Design review of an antibody Fv against a VapC family toxin

The target was a type II toxin-antitoxin system VapC family toxin from a Ktedonobacteraceae bacterium.

Target sequence: MNNIVVVDTSVVVKWIVTVSDSDIARALLAEWTNKNVRMLAPTLLVYEAVNSLYKYIRAGQMPLEDAELGLRKVIFPLVTLDNSKEPSFSLRTIALASQFHLPATYDAHYLALAEREGCELWTADT

Starting Fv, numbered sequentially along each chain: VH: EVQLVQSGAEVKKPGSSVKVSCKASGYTISDDEIHWVRQAPGQSLEWIGYIYDKLGSIDYNQKFKNRATLTVDNPTNTAYMELSSLRSEDTAFYYCVNDGGIMQYWGQGTLVTVSS VL: DIQLTQSPSTLSASVGDRVTITCRASESAREGVIILLTWFQQKPGKAPKLLMYANGIRGSGVPSRFSGSGSGTEFTLTISSLQPDDFATYYCQQEHGFSWSFGQGTKVEVK

All structures and binding effects described here were computed, not measured.

The first mutant was light G32N, at a CDR-L1 glycine that only grazed target Q61 and D66. Predicted affinity was essentially unchanged. The asparagine formed a hydrogen bond with target T18, but this ran from backbone to backbone and did not use the new side chain. The starting design remained the running best.

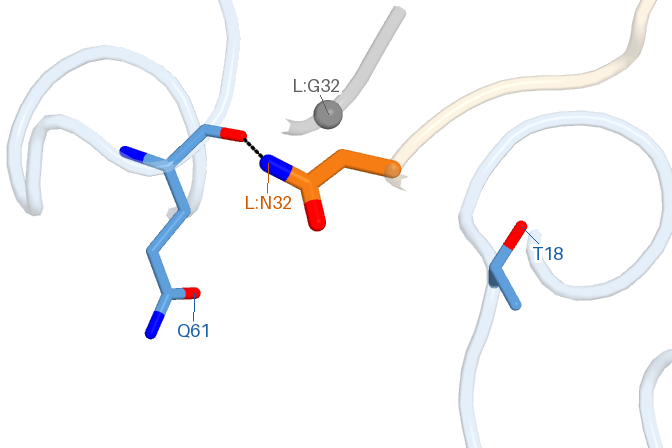
Light G32N is shown near target T18 and Q61, with the old side chain in gray, the new one in orange and target residues in blue. These views use one predicted model apiece and draw its polar contacts as dashes; only those that persist from model to model count as bonds in the text.

Light I57H/E95Q/G97M changed two loops at once. I57, in CDR-L2, had rested against the helical target residues A30 and T33. In CDR-L3, E95 had lain against target L69 and K73 and formed a salt bridge with the lysine, while G97 had brushed target E65, D66, L69 and R72. The combination was predicted to diminish binding sharply, and it was dropped. No reliable bound structure emerged. Losing the charge opposite K73, crowding the glycine site and putting a polar ring at 57 were all plausible causes that this mutant could not separate.

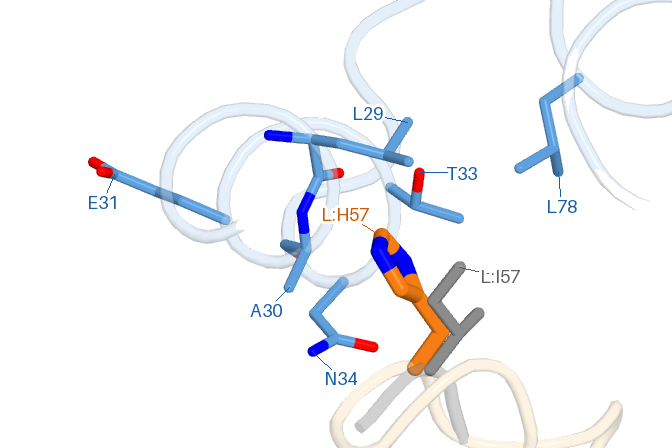
Light I57H is shown with the mutant laid onto the earlier design's pose, near target L29, A30, E31, T33, N34 and L78.

Heavy E33F was then combined with light L36G/I57L. Heavy E33, in CDR-H1, had formed salt bridges with target R72 and K73. Light L36, in CDR-L1, had covered target L69, K73 and V74, and light I57 had sat on A30 and T33. Predicted affinity fell steeply, and the complex could not be modelled with confidence. The mutant gave up both a charge pairing and a hydrophobic side chain, so the mild-looking swap to leucine could not be judged on its own. The running best stayed as it was.

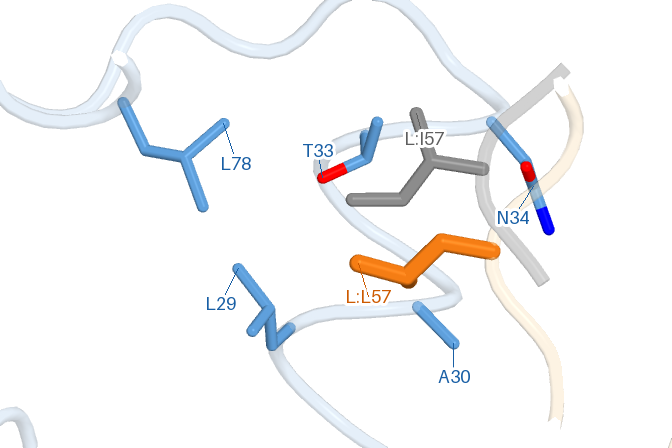
Light I57L is shown with target L29, A30, T33, N34 and L78.

Light I57H was also tested alone, replacing only the isoleucine that lay on target A30 and T33. It was computed to be strongly unfavorable and was not kept. With no dependable pose, the reason could only be inferred: a flat, polar imidazole probably suited this helix face less well than a branched hydrocarbon. This mutation by itself could have accounted for the result of the earlier triple that contained it, though that did not clear the other two.

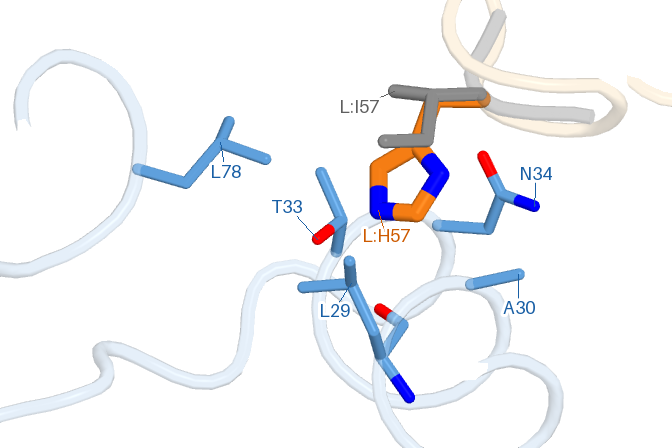
Light I57H, laid onto the earlier design's pose, is shown among target L29, A30, T33, N34 and L78.

Light I34F replaced a CDR-L1 isoleucine that had leaned on target I16. It was predicted to boost binding greatly and became the running best. The phenylalanine kept I16, reached target D66, L69 and G70, and made a backbone hydrogen bond to D66. The larger ring probably filled space between I16 and the helix carrying G70, where the absence of a side chain left room. Elsewhere, light Y53 gained a hydrogen bond to the backbone of target K73, light E95 gained a salt bridge with R72, and light H96 settled against E65, while heavy I102 lost touch with target P77.

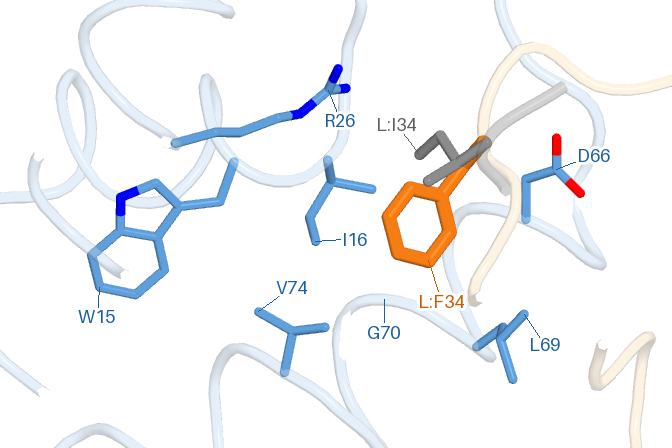
Light I34F is shown with target W15, I16, R26, D66, L69, G70 and V74.

On that background, light E31V altered a CDR-L1 glutamate that had only skimmed target P63. The effect on predicted affinity was negligible. The valine lay against target Q61, but trading a charge for a small hydrophobic contact apparently mattered little beside this target loop. E31 was retained.

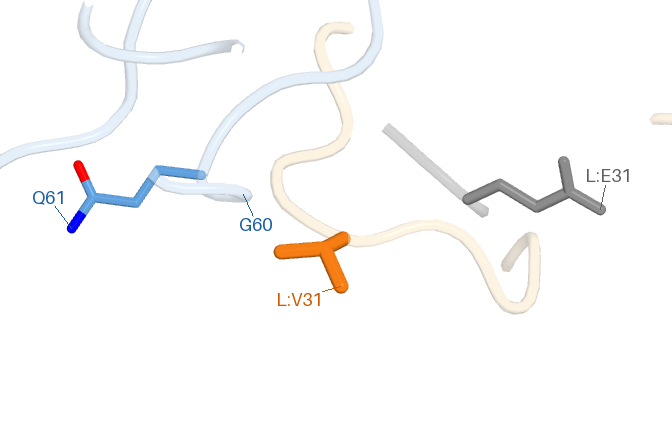
Light E31V is shown near target G60 and Q61, with the old binder laid onto the new pose.

Light N55E changed a CDR-L2 asparagine that had no consistent partner on the target. This mutation was expected to enhance affinity, and it joined F34 in the running best. The glutamate formed a salt bridge with target R26. Its extra length and negative charge probably let an idle position reach the arginine without disturbing the existing contacts.

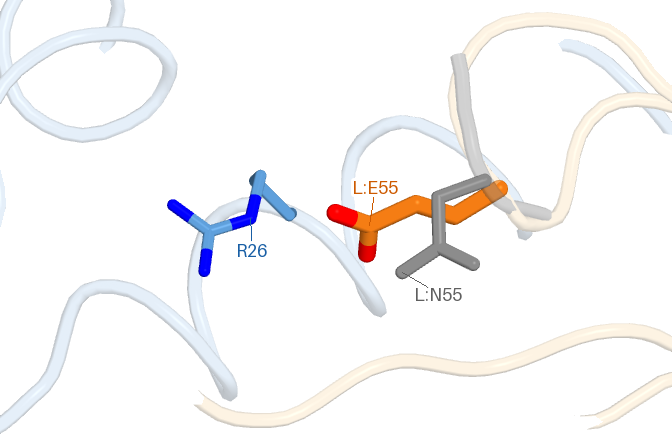
Light N55E is shown with target R26.

Light G32N was tried again on the updated design, where the glycine made glancing contact with target T18, Q61 and D66. The mutation was expected neither to help nor to hurt appreciably, and it was set aside. The asparagine now rested on T18 and hydrogen-bonded to the backbone of Q61. Those contacts may have been offset by the cost of taking a polar group out of water or of losing glycine's flexibility.

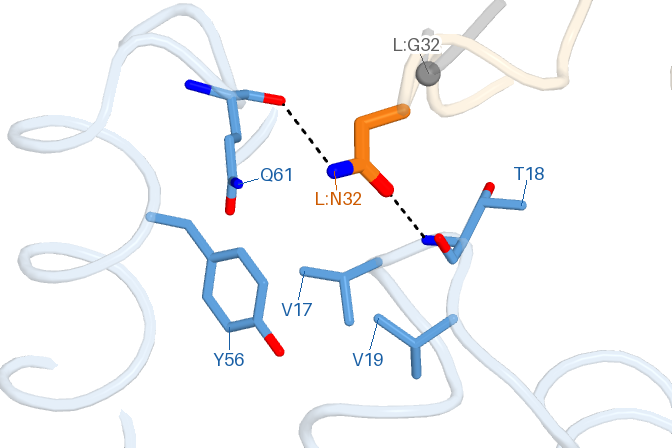
Light G32N is shown with target V17, T18, V19, Y56 and Q61.

Light F98Y added a hydroxyl to the CDR-L3 ring that lay against target R72. Predicted affinity held about level. The tyrosine kept the same contact, and light V33 picked up a backbone hydrogen bond to target T18. Either ring could evidently sit beside the arginine, and the hydroxyl offered no apparent advantage, so F98 stayed.

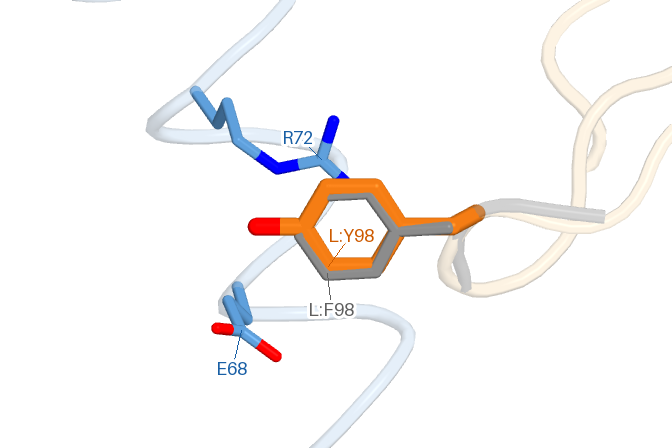
Light F98Y is shown beside target E68 and R72.

Light F98V replaced the same ring on target R72 with a small branched side chain. This was computed to be roughly neutral, leaving the running best unchanged. The valine scarcely reached the arginine. Taken with the tyrosine result, this suggested that the aromatic contact contributed little, however prominent it looked in the model.

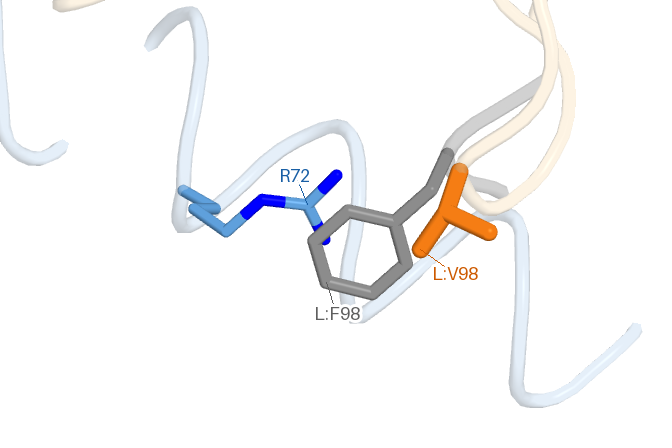
Light F98V is shown with target R72.

Light I57W put a tryptophan in place of the isoleucine, which by then touched target L29 as well as A30 and T33. The mutation was expected to hurt badly and was discarded. No trustworthy pose was obtained. Since histidine had fared similarly, the likely reading was that this site required a close fit of shape, and that a hydrophobic ring was no substitute for the compact isoleucine.

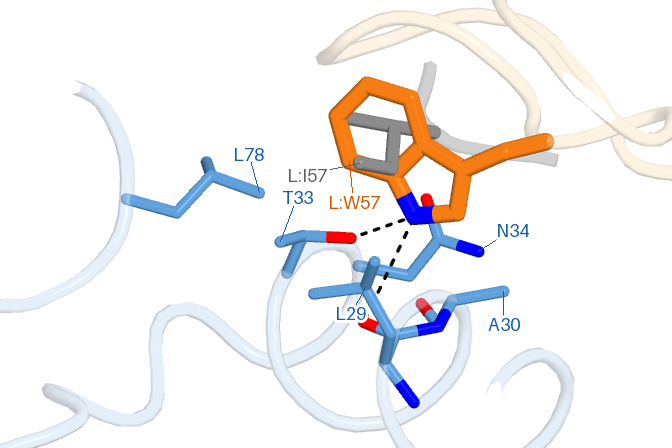
Light I57W is shown with target L29, A30, T33, N34 and L78.

Light F34L/I57V/G97A made a modest change in each light-chain CDR. F34 had contacted target I16, D66, L69, G70 and V74, I57 had covered L29, A30 and T33, and G97 had made a backbone hydrogen bond to R72. Together the mutations were expected to reduce affinity substantially, and none was carried forward. The leucine kept I16, D66 and L69 but no longer reached G70 or V74, and the valine retained only T33. The alanine's backbone bonded to D66 instead of R72, and light E95 lost its salt bridge with that arginine. Gains elsewhere, from light V33 to target T18, light R58 to N34 and light F98 to L69, did not compensate. Underfilled hydrophobic sites and a shifted CDR-L3 were both plausible causes, and no one mutation could be blamed.

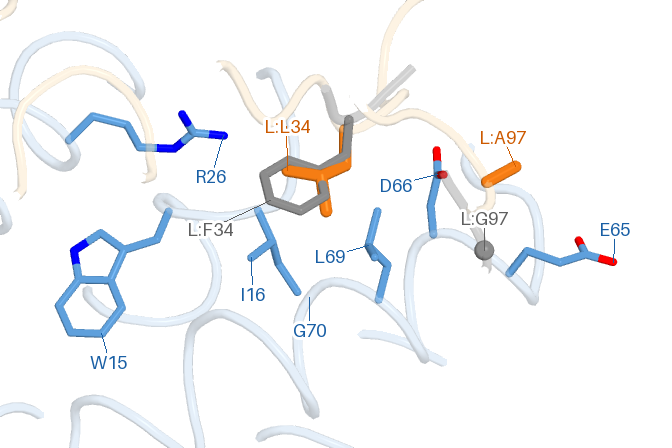
Light F34L and G97A are shown with target W15, I16, R26, E65, D66, L69 and G70.

Heavy D99E was paired with light F34M/L36Y. Heavy D99, in CDR-H3, had formed a salt bridge with target K73, light F34 had occupied the site between target I16 and G70, and light L36 had lain on L69 and K73. A large fall in predicted affinity followed, with no convincing model of the complex, and the running best stood. A longer acid, a flexible chain in place of a ring, and a bulkier residue beside K73 could each have upset the fit, but their effects were not isolated.

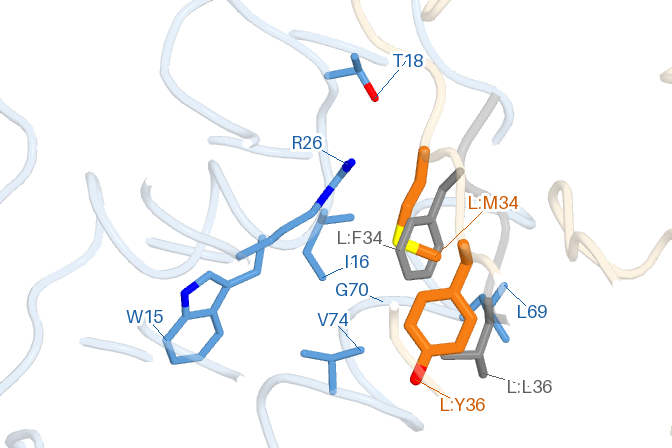
Light F34M and L36Y are shown with target W15, I16, T18, R26, L69, G70 and V74.

Light R30Y/G32N/H96S changed residues that had been only loosely engaged. R30, in CDR-L1, had no lasting target contact, G32 had grazed target T18, Q61 and D66, and H96, in CDR-L3, had brushed E65, D66 and L69. The set was predicted to boost binding and became the running best. The tyrosine lay across the target loop at Q61, M62 and P63. The asparagine touched target V17 and M62 and hydrogen-bonded to the backbones of T18 and Q61, while the serine hydrogen-bonded to D66. Light E31 also came against Q61 and formed a backbone hydrogen bond with it. CDR-L1 thus seemed to have closed onto the target loop. Because G32N alone had been neutral, the gain probably required the tyrosine, the serine or cooperation within the set.

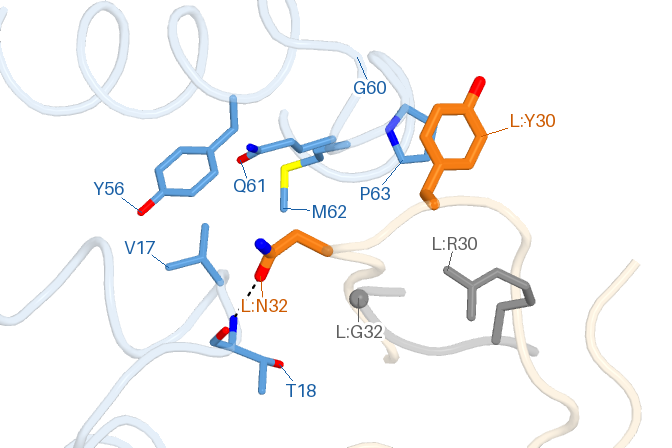
Light G32N and R30Y are shown with target V17, T18, Y56, G60, Q61, M62 and P63.

The best design overall carried light R30Y/G32N/I34F/N55E/H96S with an unchanged heavy chain. Its interface was modelled with confidence, and its predicted affinity was far above that of the starting design.

Final sequence: VH: EVQLVQSGAEVKKPGSSVKVSCKASGYTISDDEIHWVRQAPGQSLEWIGYIYDKLGSIDYNQKFKNRATLTVDNPTNTAYMELSSLRSEDTAFYYCVNDGGIMQYWGQGTLVTVSS VL: DIQLTQSPSTLSASVGDRVTITCRASESAYENVFILLTWFQQKPGKAPKLLMYAEGIRGSGVPSRFSGSGSGTEFTLTISSLQPDDFATYYCQQESGFSWSFGQGTKVEVK

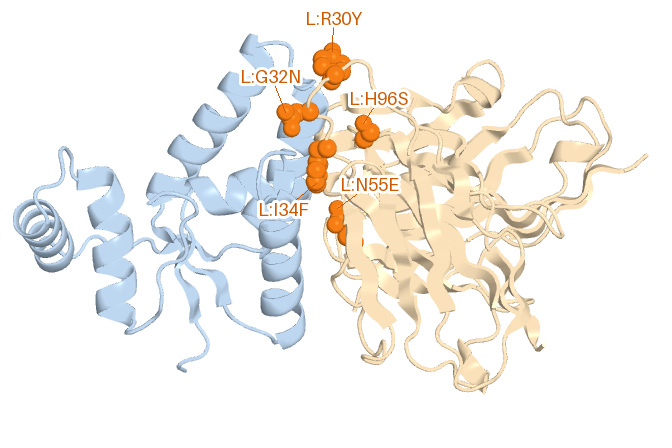
The whole final complex is shown with the target in pale blue, the binder in pale orange and the side chains that differ from the start as orange spheres.

The predictions favored a binder with a phenylalanine at light 34, filling the space among target I16, L69, G70 and V74, and an isoleucine at light 57 against target A30 and T33. They also favored a glutamate at light 55 facing target R26 and, as a set, light Y30, N32 and S96 engaging the Q61 to P63 loop, T18 and D66. Heavy E33, heavy D99 and light E95 supplied acids around target R72 and K73, with light L36 covering L69 and K73. These looked worth preserving, although they were only ever changed in combinations. Light 31 and 98 tolerated the substitutions tried. The clearest thing to avoid was histidine or tryptophan at light 57, and the predictions also counted against combinations that shrank or reshaped the hydrophobic anchors or removed acids facing K73.